Designing a minibinder against a Neisseria glycosyl transferase

How does a small protein grip a surface that is mostly polar? This site on a Neisseria glycosyl transferase includes a strand where amide, hydroxyl and acidic side chains alternate with a few hydrophobic ones. Water already satisfies such polar groups, so a binder has to offer partners for those it covers.

Target sequence: MNRFKYIFSLLLASTIMLLLNGCGRSETYRGTWKAMDTNNVPMEIVFEEKQFTLSDLQKNTKKTYRYSQNTIQYENGKHRYGIQVENGANFSIAFPFQNDEECAMLIAPDNTVVMTLDRTKHLPLKDFWQLNR

Starting binder, 89 residues: EEIEYIVLFAADSDDEASEFGRAFVRAFFASLARRGADVNPPIRITVELGERRTLRLRGPRSVLEDPERMAAYEEGVAALERAREEARQ

Predicted starting complex, target first:
């Protein structure tokens, strides 16, 4: 029968619950990300509670945007957050890999990926898609 | 073919609404695990934090009408309501 499936299922559910019980009330996308846009321009983005700062590392410019989070979505062990930029568009921050909070994508309203996010390195979009092949 | 369960709830802030949604998700998946059910069913849970605080559980009818998922859903709703009650005291 499926007694070992129960034990395995319990371990998976426990892992999901640990991810959802992160320290404090901050969402997993908060903090500093190394980023890369679709033109392979290295960026840095820092998410705070009500604002984020986007730095263009090629031009050495930065701009701060106010935002609010408006959705949280869970599907197939993956999660994404909807954010509304003040006087701007609604974007999504997607974590496309199960149990992986180190890689994310910034997604425009038309569902195109506009920027890769990684905690440790600037990943071209091409390399990002190959992570899960 | 797909159906949707909808939970409307009140919260005093988006942070509270997010926490209430997490309480649902934790309890729902914990219930599936305790019952030995598939803990990764083909469903989507969406928590809307804005003016209308809404939790939507969407998926195939055959999946959502299964008694074990129904029971897990009921436990999730109860957990959300308990988190809300505790926050208001």
């Amino acid at each position: 029968m499926n007694r070992f499936k129960y034990i395995f299922s319990l371990l998976l559910a426990s892992t999901i619950m640990l991810l959802l019980n992160g320290c404090g009330r901050s969402e997993t996308y908060r903090g500093t990300w190394k980023a890369m846009d679709t033109n392979n321009v290295p960026m840095e983005i820092v998410f705070e509670e009500k604002q984020f700062t986007l730095s263009d590392l090629q031009k050495n410019t930065k701009k701060t945007y106010r935002y609010s989070q408006n959705t949280i979505q869970y599907e197939n062990g993956k999660h994404r957050y909807g954010i509304q930029v003040e006087n701007g568009a609604n974007f999504s921050i997607a974590f496309p890999f199960q149990n992986d909070e180190e890689c994310a994508m910034l997604i425009a309203p038309d569902n195109t990926v506009v920027m890769t996010l990684d905690r440790t390195k600037h990943l071209p979009l091409k390399d990002f898609w190959q992570l899960n092949r | 073919e797909e159906i949707e369960y909808i939970v409307l709830f009140a919260a005093d802030s988006d942070d509270e609404a997010s926490e209430f949604g997490r309480a649902f998700v934790r309890a729902f998946f914990a219930s599936l695990a305790r019952r030995g059910a598939d803990v990764n069913p083909p469903i989507r849970i969406t928590v809307e934090l804005g003016e209308r605080r809404t939790l939507r559980l969407r998926g195939p009818r055959s999946v959502l009408e299964d008694p074990e998922r129904m029971a897990a859903y009921e436990e999730g709703v109860a957990a959300l309501e308990r988190a809300r009650e505790e926050a208001r005291q």

Every structure and outcome here is computed, and none comes from a binding measurement. In the starting model, the binder's second strand pairs with target Asn70, Ile72 and Tyr74, while its first helix meets target Leu20, Glu27 and Tyr74. Each trial makes one replacement in the incumbent, the best design so far, and is judged against it.

1. Problem: V47Q: keep or toss, binding-wise? Solution: Toss; predicted binding worsens sharply. Binder Val47, in the second strand, shares a backbone hydrogen bond with target Ile72. With glutamine, the binder cannot be placed reliably on the target. Glutamine has the same backbone groups, so the side chain probably matters: valine is compact, nonpolar and branched in a way that favors strands.

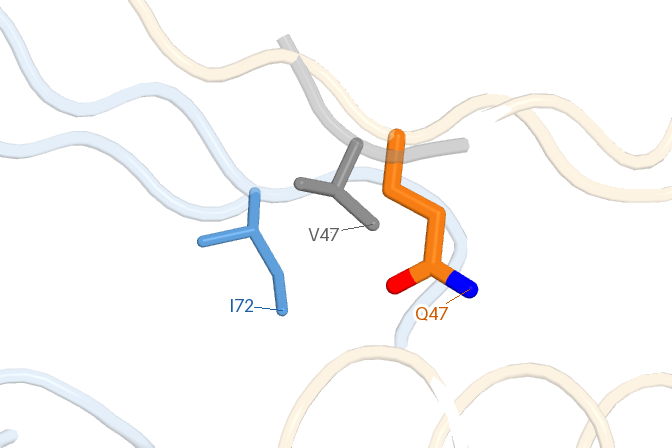
V47Q beside target Ile72, with the old side chain in gray, the new one in orange and the target in blue. Each close-up shows one of several predicted models, with close polar atoms joined by dashes; the discussion ignores those that don't recur across predictions.

2. Problem: What does R44Y do to the strength of the complex? Solution: It weakens the modelled complex greatly. Binder Arg44, also in the second strand, lies against target Gln73 and Glu75 and forms a salt bridge with the latter. The tyrosine variant has no dependable bound arrangement, plausibly because a neutral ring cannot replace that charge pairing.

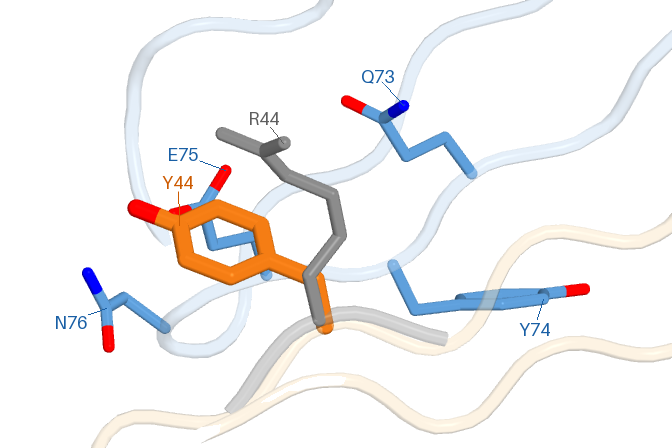
R44Y, overlaid on the earlier design's pose, with target Gln73, Tyr74, Glu75 and Asn76.

3. Problem: If the binder carried V47H, would its binding get stronger? Solution: No, it is predicted to become far weaker. In place of the backbone pairing between binder Val47 and target Ile72, there is again only an uncertain docking. Histidine and glutamine are both larger and more polar than valine, and either property may unsettle the paired strands.

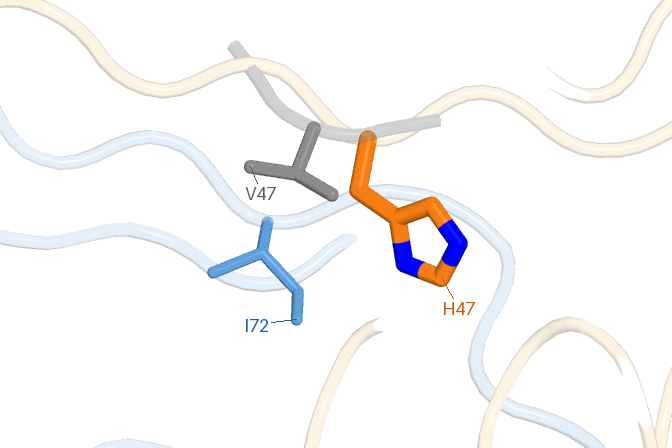
V47H next to target Ile72.

4. Problem: Where does the L49Q variant stand relative to the incumbent in binding the target? Solution: Behind it, by prediction. Binder Leu49, in the loop after the second strand, rests against target Gln69 and Asn70 and makes a backbone hydrogen bond with Asn70. Glutamine keeps all this, adding a hydrogen bond to target Gln69 and contact with Ile72. Those additions may not repay the cost of stripping water from its amide.

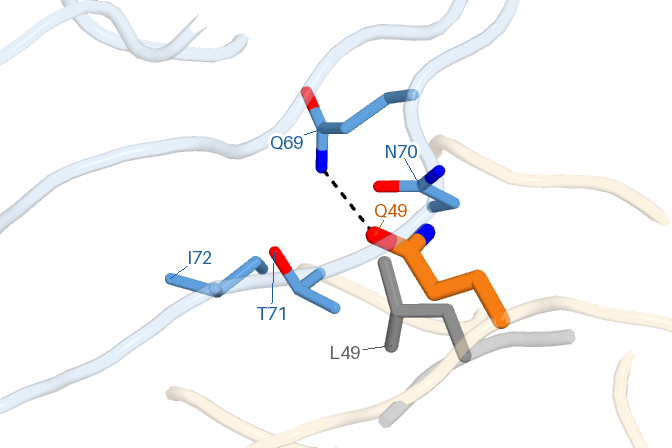
L49Q with target Gln69, Asn70, Thr71 and Ile72.

5. Problem: What verdict describes the binding consequence of A33Y? Solution: Decline, and the computed drop is steep. Binder Ala33, in the first helix, only grazes target Ala13. Tyrosine brushes target Ser9 instead, and binder Asn40 loses its hydrogen bond to the backbone of target Gly77. The bulky ring seems to disturb its surroundings while gaining little contact of its own.

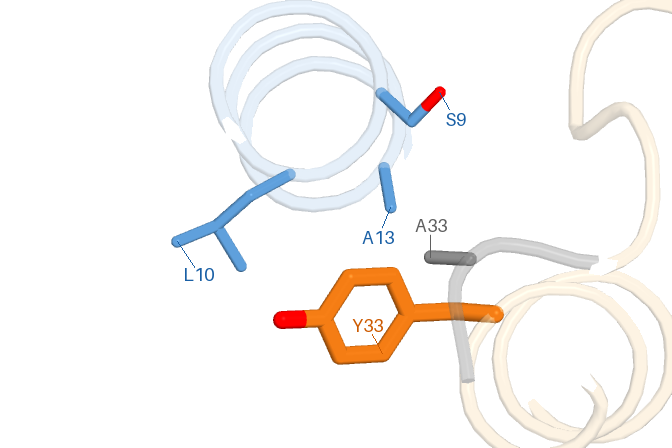
A33Y near target Ser9, Leu10 and Ala13.

6. Problem: A37D: keep or toss, as far as binding goes? Solution: Toss; modelled binding worsens. Neither alanine nor aspartate at this binder loop position stays in contact with the target. The binder nevertheless shifts, and its Asn40 gains a hydrogen bond to target Gln98. The new charge may alter the loop, but the contacts do not explain the loss.

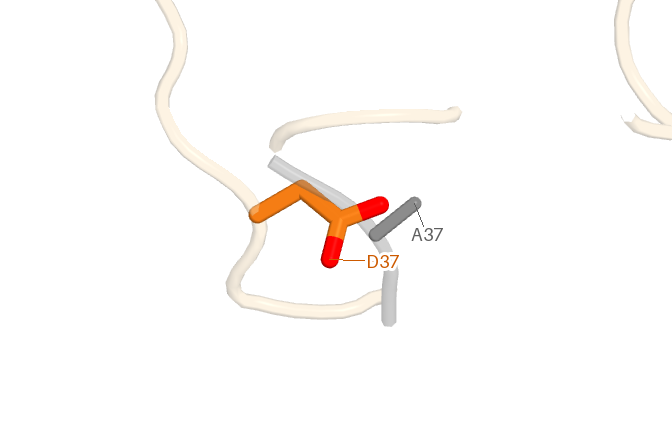
A37D, with no target residue close enough to draw.

7. Problem: What does S18R do to the strength of the complex? Solution: It strengthens the predicted complex, and this variant becomes the incumbent. Binder Ser18, in the first helix, hydrogen-bonds to target Glu27. Arginine turns that into a salt bridge, and binder Thr46 gains contact with target Thr71. A long, positive side chain likely complements the carboxylate better than a short, neutral hydroxyl does.

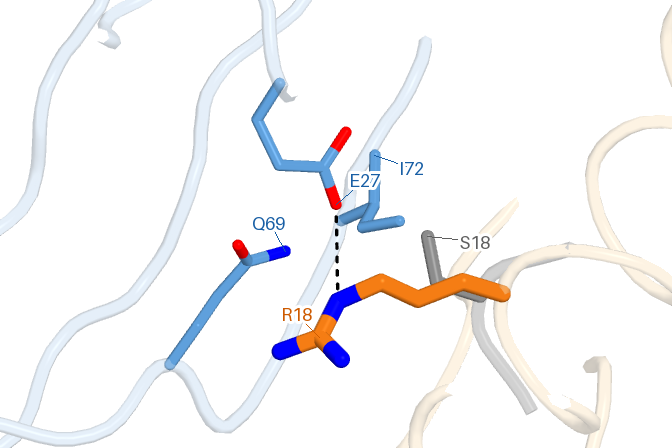
S18R with target Glu27, Gln69 and Ile72.

8. Problem: If the binder carried V25A, would it hold the target more tightly? Solution: Yes, it is expected to, and V25A joins S18R in the incumbent. Binder Val25, in the first helix, contacts target Leu20 and Tyr74, whereas alanine contacts only Tyr74. The binder resettles: its Arg18 now lies against target Glu27 and Ile72, its Arg22 nears the like-charged target Arg25, and its Asn40 lets go of target Asn76 and Gly77. The smaller side chain may let the helix seat well enough to outweigh the losses.

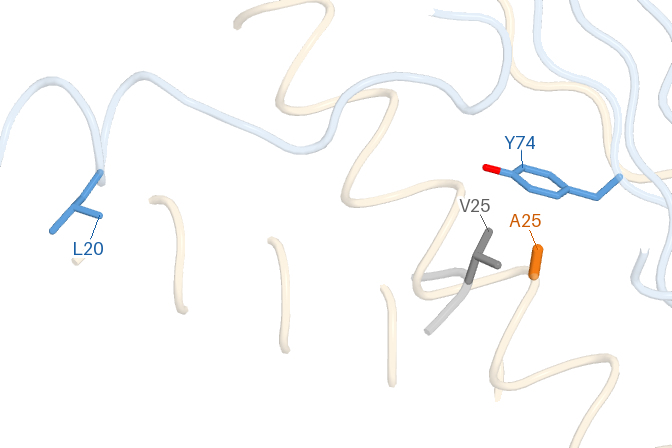
V25A with target Leu20 and Tyr74.

9. Problem: Where does the V39S variant stand against the incumbent in binding? Solution: Level with it in the prediction, so valine stays. Binder Val39, a loop residue that contacts target Ser9 and Leu12 in the starting model, now only skims target Asn76. Serine does the same, and so marginal a contact apparently tolerates either polarity.

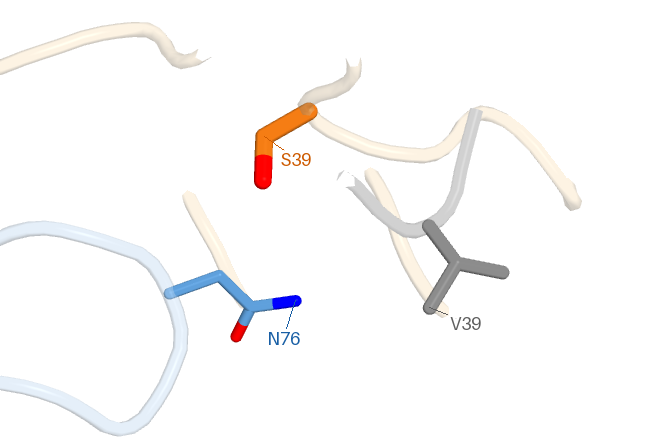
V39S near target Asn76, with the old binder overlaid on the new pose.

10. Problem: What is the binding consequence of F29W? Solution: Decline, according to the model. In the incumbent, binder Phe29 reaches from the first helix to target Tyr74, Glu75 and Asn76. Tryptophan keeps the last two but loses Tyr74, suggesting that the larger ring fits less well. Binder Arg22 is no longer close to target Arg25, but any relief from repulsion does not compensate.

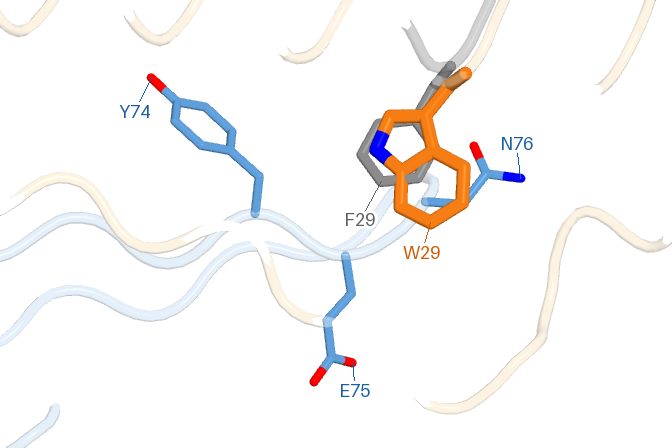
F29W with target Tyr74, Glu75 and Asn76.

11. Problem: L49N: keep or toss, binding-wise? Solution: Toss; predicted binding is much worse. Binder Leu49 holds target Gln69 and Asn70, while the asparagine variant yields no trustworthy placement. Both amides tried here fall behind leucine, which suggests that nonpolar packing helps secure this end of the paired strands. Asparagine may fare worse because it lacks glutamine's reach.

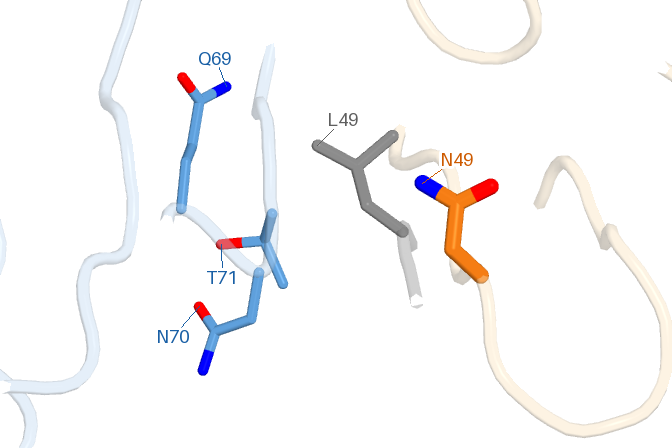
L49N, overlaid on the earlier design's pose, with target Gln69, Asn70 and Thr71.

12. Problem: What does L8P do to the strength of the complex? Solution: It strengthens the computed complex, and L8P is carried forward with S18R and V25A. Neither leucine nor proline in this binder loop has a lasting target contact. Elsewhere, binder Pro42 gains packing against target Glu75, as does binder Val47 against target Ile72. Proline restricts the backbone and might adjust the binder's fold, though the contacts do not establish a mechanism.

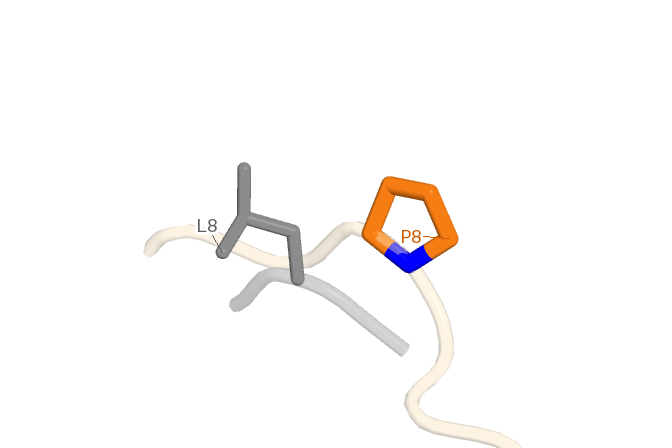
L8P, with no target residue near enough to show.

13. Problem: If the binder carried E19A, would its binding get stronger? Solution: No, predicted binding stays about the same, and the incumbent stands. Binder Glu19, in the first helix, forms a salt bridge with target Arg25, whereas alanine has no persistent target contact. The bridge may be worth little, as often happens when water solvates the separate charges well.

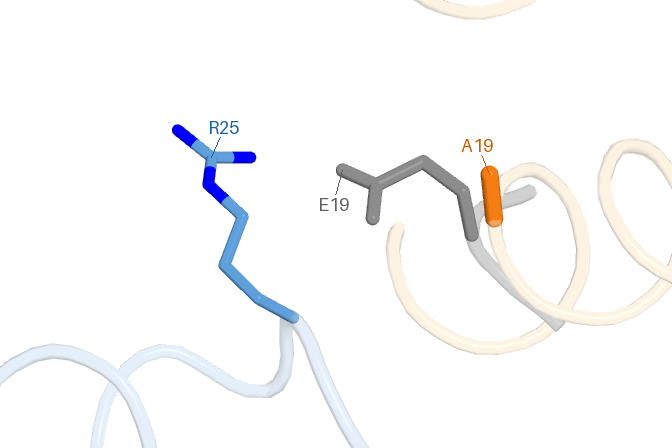
E19A beside target Arg25.

14. Problem: Where does the E19H variant stand relative to the incumbent in binding? Solution: Level with it, as modelled, so it is not adopted. Histidine also gives up the bridge from binder Glu19 to target Arg25 and finds no regular partner, while binder Arg22 gains contact with target Tyr74. Again the bridge appears dispensable.

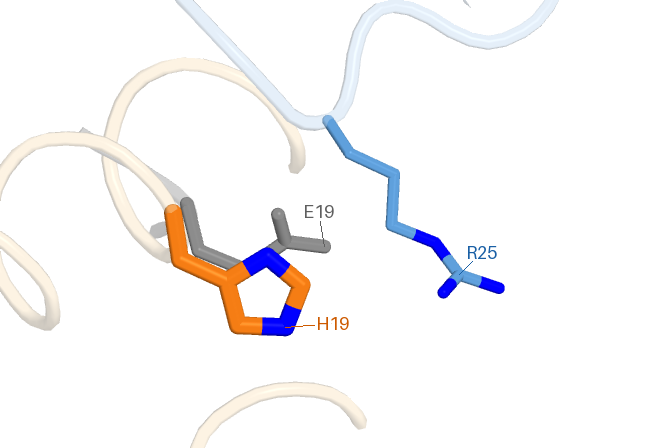
E19H beside target Arg25.

15. Problem: What verdict sums up the binding consequence of P42R? Solution: None; predicted binding is about equal, and proline remains. Binder Pro42, in the loop before the second strand, sits against target Glu75. Arginine makes no sustained target contact, though binder Val39 gains packing against target Asn76. Placing a positive residue near an acidic one does not guarantee a salt bridge.

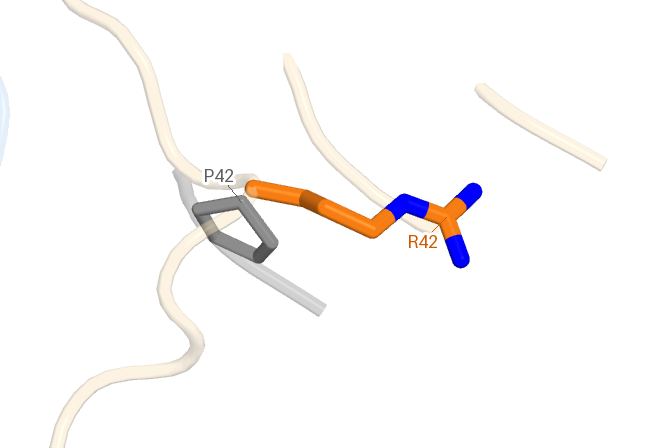
P42R, with the old binder overlaid on the new pose and no target residue close enough to draw.

16. Problem: R44E: keep or toss, for binding? Solution: Toss; computed binding falls steeply. Binder Arg44 lies along target Gln73 and pairs with Glu75, but the glutamate variant cannot be docked with confidence. Reversing the charge would set two carboxylates near each other. Together with R44Y, this suggests that the position depends on arginine's positive charge and reach.

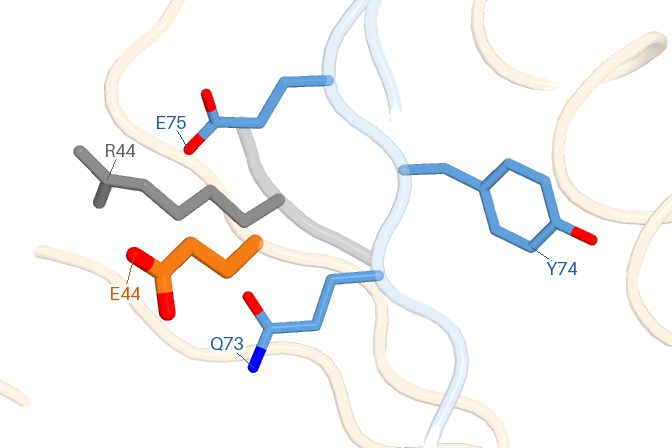
R44E with target Gln73, Tyr74 and Glu75.

17. Problem: What does I45W do to the strength of the complex? Solution: It weakens the predicted complex severely. Binder Ile45, in the second strand, both presses against target Tyr74 and shares a backbone hydrogen bond with it. With tryptophan, the binder's position on the target becomes uncertain. The large indole probably cannot fit where isoleucine does without disrupting the strand pairing.

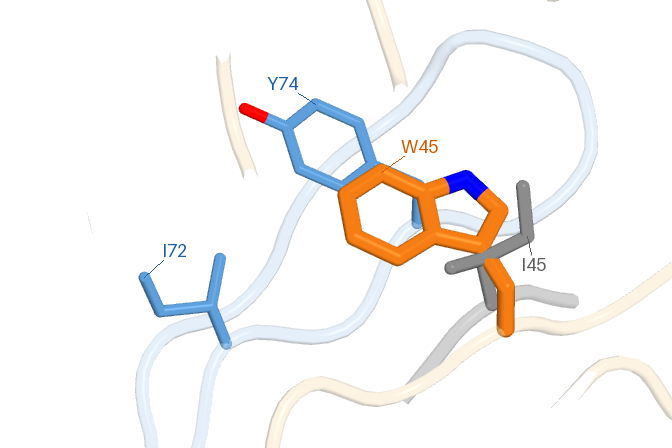
I45W with target Ile72 and Tyr74.

18. Problem: If the binder carried F29M, would it bind more strongly? Solution: No, binding is expected to weaken instead. Where binder Phe29 covers target Tyr74, Glu75 and Asn76, methionine just brushes Asn76. Binder Pro42 gains contact with target Asn76, but binder Val47 loses its packing against target Ile72. As with F29W, the Tyr74 contact disappears, suggesting that phenylalanine's size and flat shape both matter.

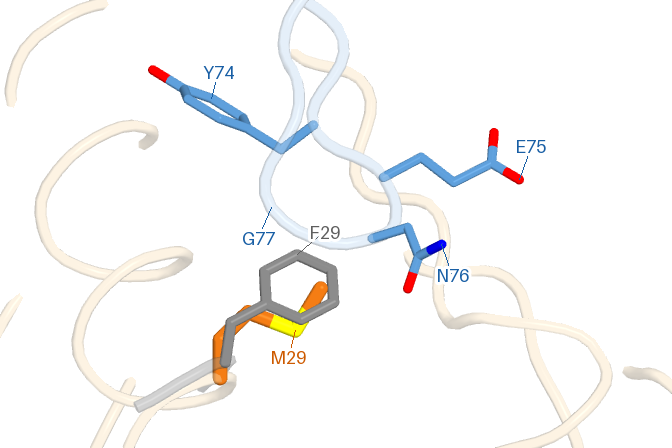
F29M with target Tyr74, Glu75, Asn76 and Gly77.

19. Problem: Where does the E19Y variant stand against the incumbent in binding the target? Solution: Level with it by prediction, so glutamate stays. Tyrosine drops the salt bridge between binder Glu19 and target Arg25 without forming a stable contact of its own. Since alanine and histidine behave alike, this position seems to contribute little.

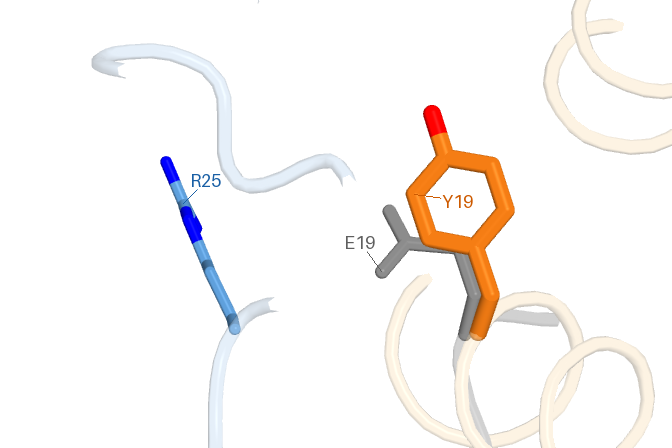
E19Y beside target Arg25.

The best design overall carries L8P, S18R and V25A. It is predicted to bind far better than the starting design, and its interface is modelled with confidence.

Final binder: EEIEYIVPFAADSDDEAREFGRAFARAFFASLARRGADVNPPIRITVELGERRTLRLRGPRSVLEDPERMAAYEEGVAALERAREEARQ

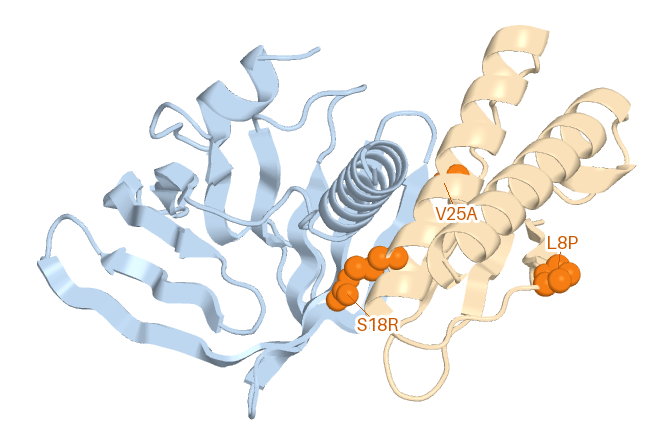
The whole final complex, with the target in pale blue, the binder in pale orange and the side chains that differ from the start as orange spheres.

What does this target want from a binder? The predictions favor a backbone that pairs with the target's strand, joining binder Ile45, Val47 and Leu49 to target Tyr74, Ile72 and Asn70, respectively. Branched, nonpolar side chains suit those binder positions. Alongside them, binder Thr46 hydrogen-bonds to target Gln73, although no trial tests it, and arginine is favored at binder position 44 to meet target Glu75.

On the binder's first helix, the predictions favor arginine at 18, which joins Arg22 in pairing with target Glu27, a small alanine at 25 against target Tyr74, and phenylalanine at 29 across target Tyr74, Glu75 and Asn76. Proline is favored at binder position 8, apparently through an indirect effect, while positions 19, 39 and 42 tolerate the replacements tried.

The predictions argue against polar side chains at binder positions 47 and 49, losing the positive charge at 44, bulky aromatics at 33 and 45, tryptophan or methionine at 29, and aspartate at 37. They also caution against judging by contacts alone, since an added hydrogen bond can accompany weaker modelled binding and a lost salt bridge can leave it unchanged.